# Nanobody design against bacterial ribosomal protein uL22

Target, bacterial large ribosomal subunit protein uL22: MQVQAVTKYTGISAQKARLVVDEVRGKRAQDALVQLQFMPQAAAKVVAKTIKSALANATENYGLEAEDMYIAKIVADEAPRRRWRRFGARGRFKPWIRRSSHITVVLEERVAGES

Starting nanobody, numbered sequentially along the chain: QVQLVESGGGLVQAGGSLRLSCAASGRTSGIFAMGWFRQAPGKERESVAAIDWRDGSTHYADSVKGRFTISRDNSKNTVYLQMNSLKPEDTAVYYCAAAQGLGGSYLNYWEYWGQGTQVTVSS

Here is the predicted structure of the unmutated complex.
């Protein structure tokens, strides 16, 4: 049973977010939350928020135990960038672009000591 | 709920040691981690150490690695922080905290907190 959450437009570049995402991939969700508390990167808070959202979905919507949830997939994707805001953008381009990312967390139930 | 009681704080010379303890009581089922946080005057509260309640894995802030050790008593809901080689910058109020389930609406899942114990390291 897999449960997902996405945080879009995190304000953090995909490259920076991947440093954090890679550290927690495959871990038990609760262990990852504790680990992220001790990471200094700004992305750690956003990744923790996304994991917490996925855990809430698992417990509230499906009755799963938070302690049995593992991070089956976690990715940071580059968010779309825009060159202009309106039609007729003749000569009107953004003077700057803020890079951002979307973070997707997929949790999977694994019951330790069962089966 | 969960009640946390800290002890072991005090005044100590630089280079010295202290051992903090924190006992959890009440409805402790579902606690998945316990840990220590600290707050010095004029600074934000920061994580110091945590221990996972199921597998015993430990986590430390870089500033205390190698000097502080978190441990637990398997027969009780008690966690310890052994603080060695103390420095004046370790001076702070130290708080015990427990993470239980998904409590609260915060990004921080540390739902229960002790009252804090003062640690002062003099040079």
């Amino acid at each position: 049973m897999q449960v997902q959450a996405v945080t879009k437009y995190t304000g953090i570049s995909a490259q920076k977010a991947r440093l954090v995402v890679d550290e927690v991939r495959g871990k038990r969700a609760q262990d990852a939350l504790v680990q992220l508390q001790f990471m200094p990167q700004a992305a750690a808070k956003v990744v923790a928020k996304t994991i917490k959202s996925a855990l809430a979905n698992a417990t509230e919507n499906y009755g799963l135990e938070a302690e049995d949830m593992y991070i089956a997939k976690i990715v940071a994707d580059e968010a779309p960038r825009r060159r202009w805001r309106r039609f007729g953008a003749r000569g009107r381009f953004k003077p700057w672009i803020r890079r951002s990312s979307h973070i997707t967390v997929v949790l999977e139930e694994r019951v330790a000591g069962e089966s | 709920q969960v009640q946390l009681v800290e002890s072991g704080g005090g005044l100590v010379q630089a280079g010295g040691s202290l051992r903090l303890s924190c006992a959890a009581s009440g409805r402790t089922s579902g606690i998945f981690a316990m840990g220590w946080f600290r707050q010095a005057p004029g600074k934000e509260r920061e994580s110091v150490a945590a221990i996972d309640w199921r597998d015993g894995s430990t986590h430390y802030a870089d500033s205390v690695k190698g000097r502080f050790t978190i441990s637990r008593d398997n027969s009780k809901n008690t966690v310890y922080l052994q603080m060695n080689s103390l420095k004046p910058e370790d001076t702070a109020v130290y708080y015990c905290a427990a993470a239980q389930g998904l409590g609260g609406s915060y990004l921080n899942y540390w739902e229960y907190w002790g009252q804090g114990t003062q640690v002062t390291v003099s040079s």

All structures and binding effects here are computed, not measured.

1. With p.Asp52Ile, p.Gly104Tyr and p.Tyr106Pro, the binder is predicted to bind far more tightly. In CDR2, Asp52 forms a salt bridge with target Arg28 but sits near the like-charged Asp31. Ile52 instead rests against target Asp31 and Val34, and binder Arg54 now pairs with Asp31. Relief of repulsion plausibly helps, though no swap is isolated. In CDR3, Tyr104 finds no steady partner and Pro106 loses a backbone hydrogen bond to target Lys52. This variant becomes the working design.

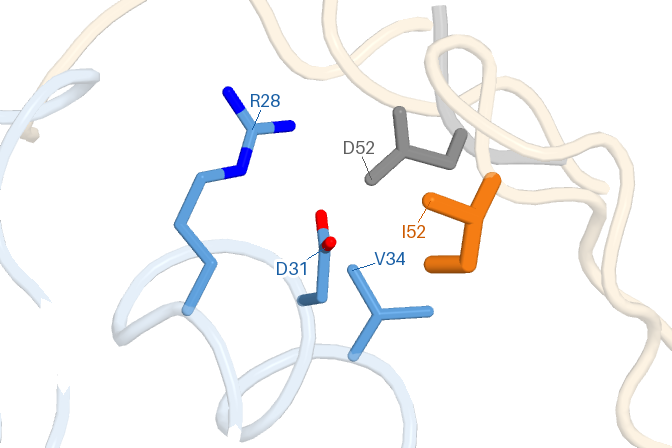
The p.Asp52Ile site with target Arg28, Asp31 and Val34, showing the old side chain in gray, the new in orange and the target in blue. In every panel, a dashed line is a polar contact in that particular model; only those that persist from model to model count as bonds in the text.

2. Following p.Phe32Leu, p.Pro106Val and p.Trp110Ala, predicted affinity falls sharply relative to the working design. Phe32 in CDR1 normally lies against target Gln30 and Val34, while Trp110 in CDR3 hydrogen-bonds to Gln37. Smaller side chains may leave these surfaces uncovered, but the variant cannot be placed reliably.

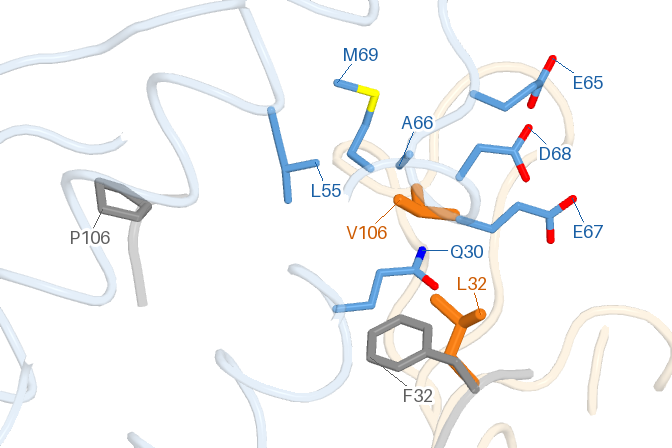
Swaps p.Phe32Leu and p.Pro106Val overlaid on the earlier pose, with target residues including Gln30, Leu55 and Ala66.

3. Judged against the working design, the p.Phe32Trp, p.Leu102Asp and p.Trp110Tyr variant has a much looser predicted hold. Both new aromatics keep their predecessors' partners. Asp102 in CDR3 trades nonpolar contact with target Leu55 for a hydrogen bond to Thr59. Binder Arg54 loses its salt bridge and Tyr109 its bond to the target's Val34 backbone, suggesting that similar side chains can still disturb the surrounding fit.

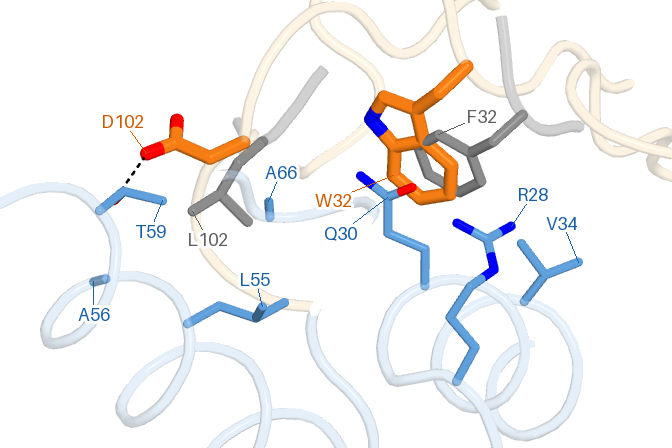
Swaps p.Phe32Trp and p.Leu102Asp, with target residues including Gln30, Val34, Leu55 and Thr59.

4. Carrying p.Phe32Asn, p.Pro106Leu and p.Leu107Ile, the binder is expected to bind far more loosely. Asn32 hydrogen-bonds to target Arg28 but gives up the ring's contact with Gln30 and Val34, probably a poor exchange. Leu106 leans on target Lys52, while Ile107 has no steady partner. Binder Ser47 and Tyr109 also lose hydrogen bonds to target Gln37 and Leu33, respectively.

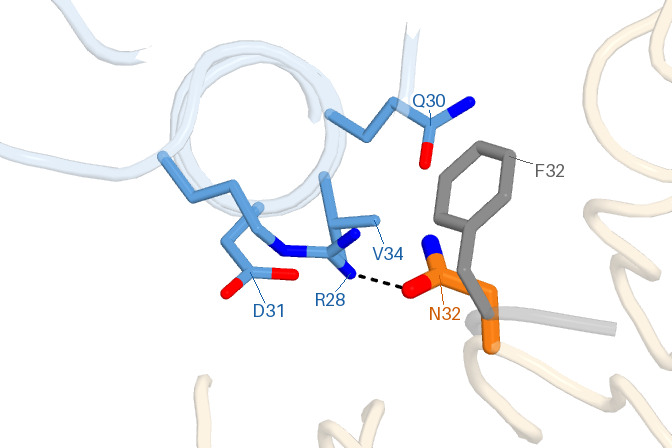
The p.Phe32Asn site with target Arg28, Gln30, Asp31 and Val34.

5. After p.Arg54Gly, p.Tyr104Gly and p.Trp110Pro, computed affinity decreases. Gly54 cannot keep the salt bridge to target Asp31, and Pro110 cannot donate a hydrogen bond to Gln37. The pose shifts and binder Tyr109 loses its bonds to the target backbone. New backbone bonds, from Gly104 to target Thr59 and Tyr109 to Gln37, apparently do not compensate.

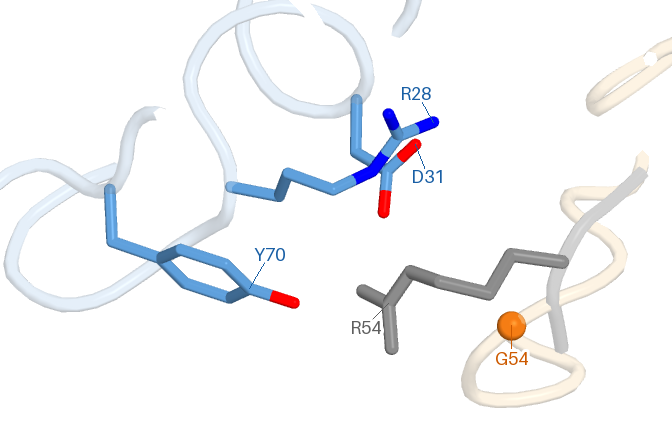
The p.Arg54Gly site with target Arg28, Asp31 and Tyr70.

6. The p.Ile52Thr, p.Asn108Thr and p.Tyr109Arg variant has a looser modelled hold than the working design. Thr52 keeps isoleucine's partners, and position 108 still only grazes target Lys52. Tyr109 hydrogen-bonds to target Gln37 and the backbone of Leu33 and Val34, whereas Arg109 makes no lasting contact, perhaps because its charge is unwelcome near Lys52. Binder Arg54 also loses its salt bridge.

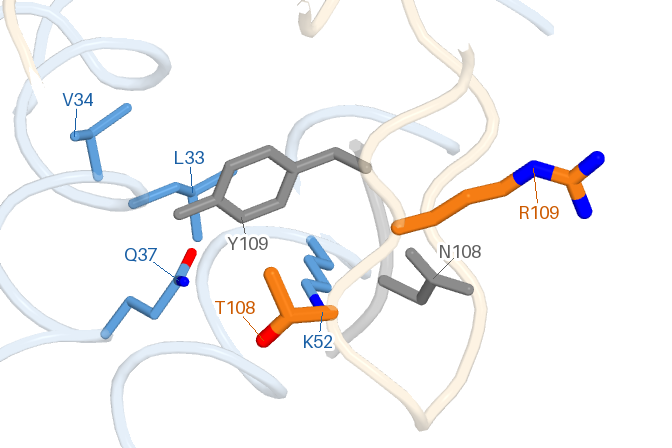
Swaps p.Tyr109Arg and p.Asn108Thr with target Leu33, Val34, Gln37 and Lys52.

7. With p.Pro106Val, p.Leu107Phe and p.Tyr109Asn, the binder is predicted to bind about as well as the working design, which stays in place. Asn109 retains only contact with target Val34, and Val106 and Phe107 merely brush the surface. The pose shifts, and binder Arg54 gains a hydrogen bond to target Tyr70. The contacts do not readily explain why losing tyrosine's bonds is tolerated here.

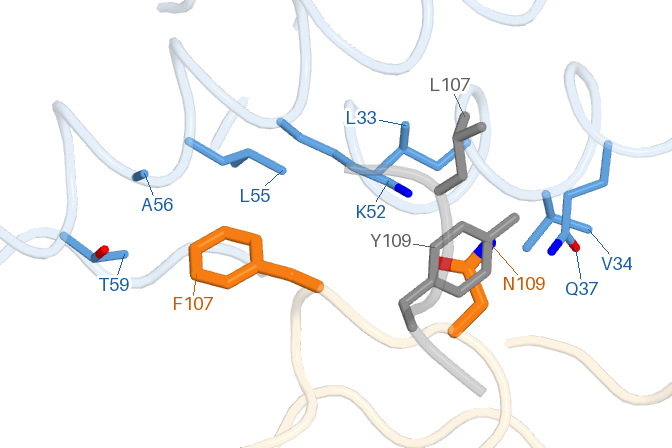
Swaps p.Tyr109Asn and p.Leu107Phe, with target residues including Val34, Gln37, Lys52 and Ala56.

8. Following p.Ile52Asp, p.Arg54Gly and p.Pro106Tyr, predicted affinity drops steeply. No dependable pose emerges. The CDR2 swaps restore a negative charge near target Asp31 and remove the arginine that pairs with it, a plausible electrostatic penalty that cannot be separated from the CDR3 swap.

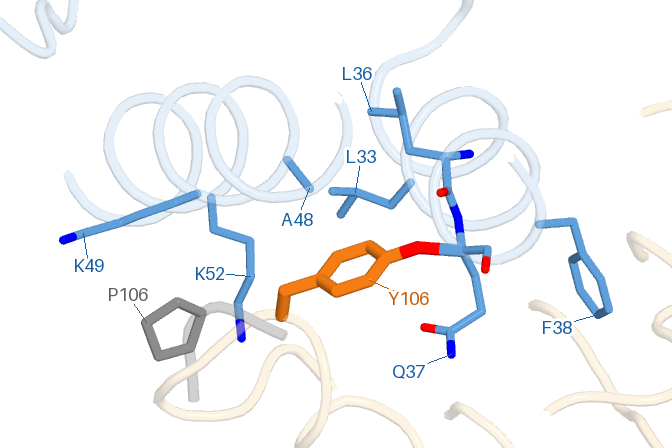
The p.Pro106Tyr site, with target residues including Leu33, Gln37, Lys49 and Lys52.

9. Against the working design, the p.Phe32Leu, p.Ile52Pro and p.Tyr104His variant's expected hold is far looser. Its placement is too uncertain to assign contacts. Phe32 and Ile52 both cover target Val34, so changing them together may undermine that patch, and proline could also distort CDR2.

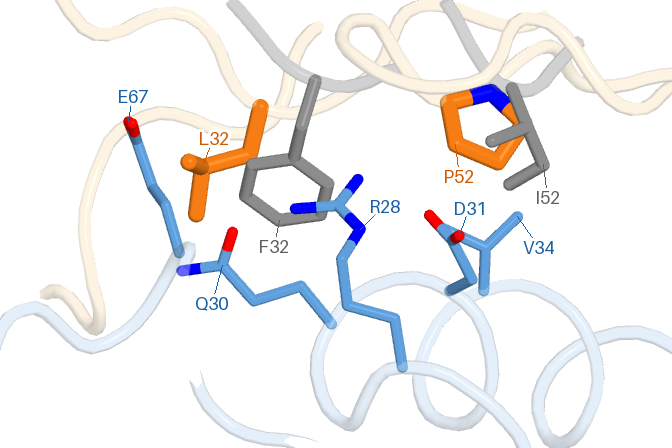
Swaps p.Phe32Leu and p.Ile52Pro, with target residues including Gln30, Asp31 and Val34.

10. Given p.Phe32Gln, p.His59Leu and p.Pro106Phe, the binder is modelled as binding much more loosely. Like asparagine earlier, Gln32 turns from target Gln30 and Val34 to hydrogen-bond with Arg28. Leu59 in CDR2 keeps histidine's contacts with target Gln35 and Phe38 and adds Val34, while Phe106 finds no steady partner. In the shifted pose, binder Ala33 and Ile52 leave Val34, which may outweigh that gain.

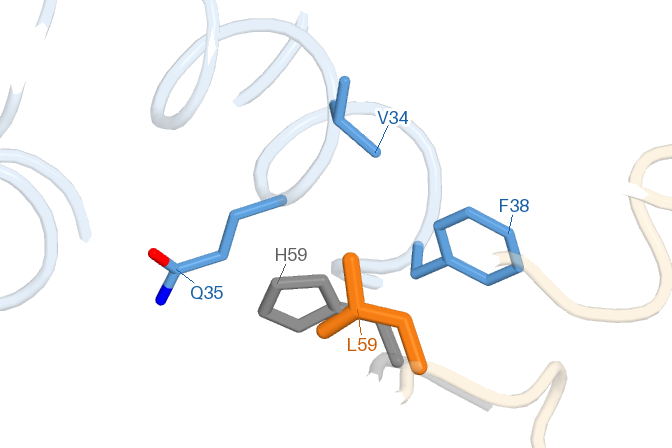
The p.His59Leu site with target Val34, Gln35 and Phe38.

11. After p.Gln100Gly, p.Leu107Tyr and p.Glu111Gln, all in CDR3, predicted affinity increases. Leu107 only skims target Ala48 and Lys52, whereas Tyr107 settles against Lys52 and Ala56. A broad ring suits lysine's hydrocarbon stem and alanine's methyl group. Positions 100 and 111 have no steady target contact before or after, but could contribute through loop shape. This variant becomes the working design.

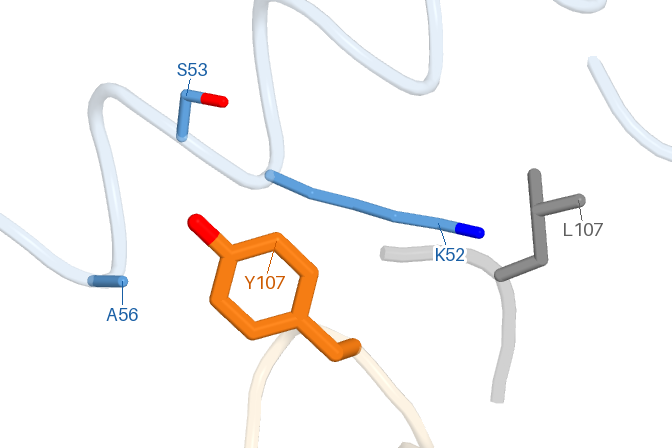
The p.Leu107Tyr site with target Lys52, Ser53 and Ala56, the old binder overlaid on the new pose.

12. Judged against this new working design, the p.Ala50Tyr, p.Ile52Met and p.Tyr107Gln variant has a far looser computed hold. It cannot be positioned with confidence. Ala50 in CDR2 already meets target Phe38, so tyrosine may crowd that spot, while Gln107 lacks the ring that covers target Lys52 and Ala56.

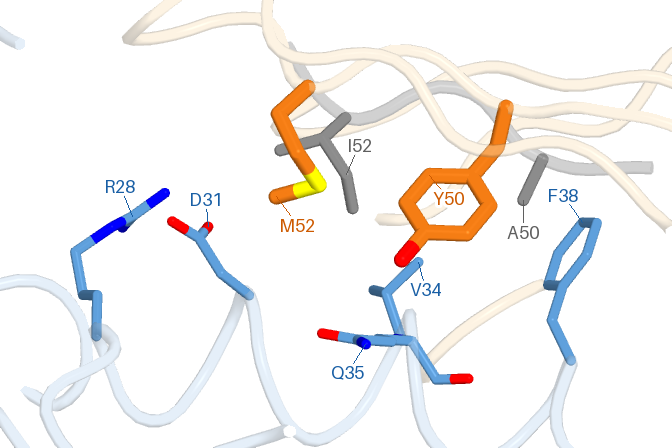
Swaps p.Ala50Tyr and p.Ile52Met, with target residues including Asp31, Val34 and Phe38.

13. With p.Ile52Asp, p.Tyr104Gly and p.Pro106Tyr, the binder is predicted to bind far more loosely. These swaps undo those of the first variant. In the working design, Tyr104 now hydrogen-bonds to target Gln30 and touches Ala66, and Pro106 nestles against Lys52, Leu55 and Ala56. In the variant's shifted pose, Gly104 loses contact, Tyr106 meets target Lys49 instead, and Asp52 again faces target Asp31. Both repulsion and lost packing probably matter.

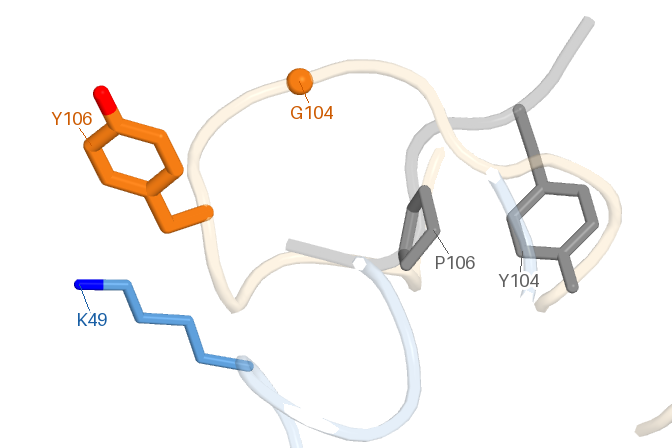
Swaps p.Pro106Tyr and p.Tyr104Gly with target Lys49, the old binder overlaid on the new pose.

14. Following p.Phe32Trp, p.Arg54Val and p.Tyr104Pro, expected affinity decreases greatly. Trp32 keeps phenylalanine's partners. Val54 only grazes target Arg28 and lacks the hydrogen bond that Arg54 now makes to Tyr70, while Pro104 loses target Gln30 and Ala66. New contacts from binder Leu102 to target Lys52 and Leu55 seem insufficient to replace them.

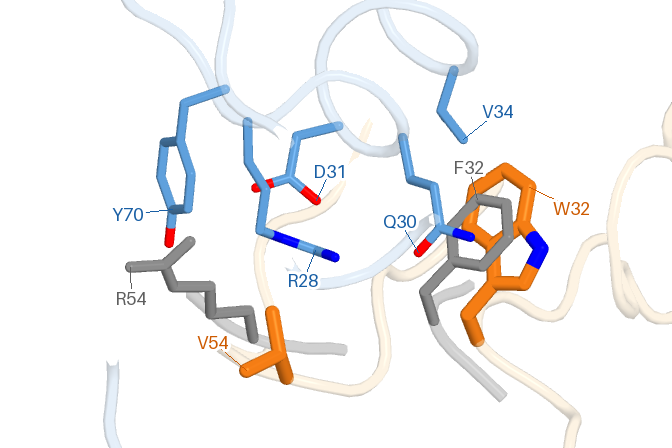
Swaps p.Phe32Trp and p.Arg54Val, with target residues including Arg28, Gln30, Val34 and Tyr70.

15. The p.Ala50Leu, p.His59Ile and p.Tyr107Leu variant's predicted hold is much looser than the working design's. Leu50 reaches target Val34 and Gln35 as well as Phe38, but Ile59 loses Phe38 and Leu107 loses Ala56. Binder Ile52 leaves Val34, and Tyr109 loses its bonds to target Leu33 and Gln37. Extra bulk at position 50 may displace its neighbours.

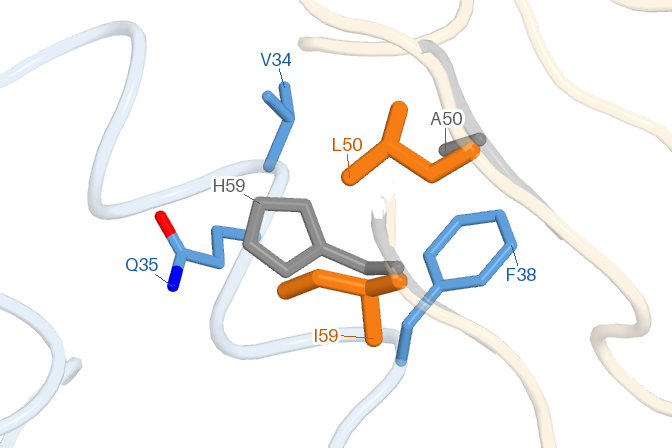
Swaps p.Ala50Leu and p.His59Ile with target Val34, Gln35 and Phe38, the old binder overlaid on the new pose.

16. Carrying p.Phe32Met, p.Arg54Gly and p.Tyr109Lys, the binder is computed to bind far more loosely. No trustworthy pose is found. The swaps remove a ring from target Val34, the bond to Tyr70 and tyrosine's bonds to Leu33 and Gln37, and put a positive charge near target Lys52. Any of these could contribute.

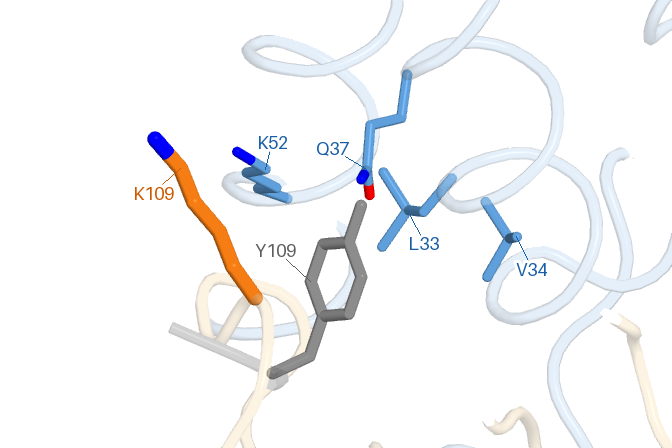
The p.Tyr109Lys site overlaid on the earlier pose, with target Leu33, Val34, Gln37 and Lys52.

The best design is variant 11, combining p.Asp52Ile, p.Gly104Tyr and p.Tyr106Pro with p.Gln100Gly, p.Leu107Tyr and p.Glu111Gln. It is predicted to bind far better than the start, with a moderately confident interface.

Final nanobody: QVQLVESGGGLVQAGGSLRLSCAASGRTSGIFAMGWFRQAPGKERESVAAIIWRDGSTHYADSVKGRFTISRDNSKNTVYLQMNSLKPEDTAVYYCAAAGGLGYSPYNYWQYWGQGTQVTVSS

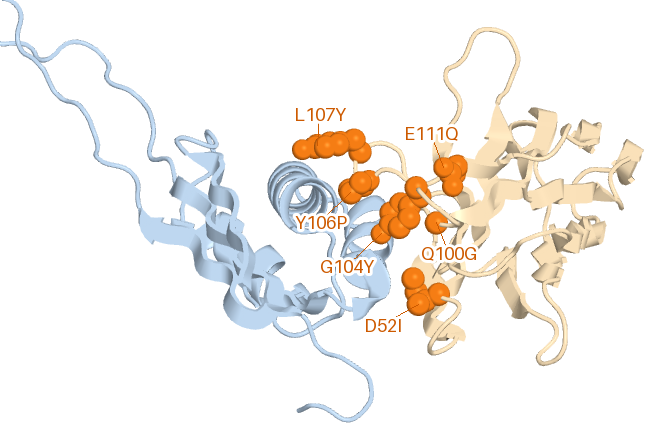
The final complex, with the target in pale blue, the binder in pale orange and side chains that differ from the start as orange spheres.

The predictions favor covering two helical stretches of uL22, though swaps are always grouped, so preferences at single positions remain inferences. Along target Gln30 to Phe38, they favor binder Phe32 and a nonpolar Ile52 over Val34, with Ser47, a small Ala50 and His59 around Phe38. Target Gln37 takes hydrogen bonds from binder Ser47, Tyr109 and Trp110, although one variant tolerates asparagine at 109. Along target Lys52 to Ala56, they favor a compact Pro106 and an aromatic Tyr107. At the edge, binder Tyr104 and Arg54 supply long hydrogen-bonding side chains for target Gln30 and Tyr70, respectively.

The predictions disfavor an acid at binder position 52, bulk at 50, a positive charge at 109 and shortened side chains at 54, 104 or 110. Every variant that replaces Phe32 also fares much worse, whether the replacement is polar, aliphatic or a larger ring.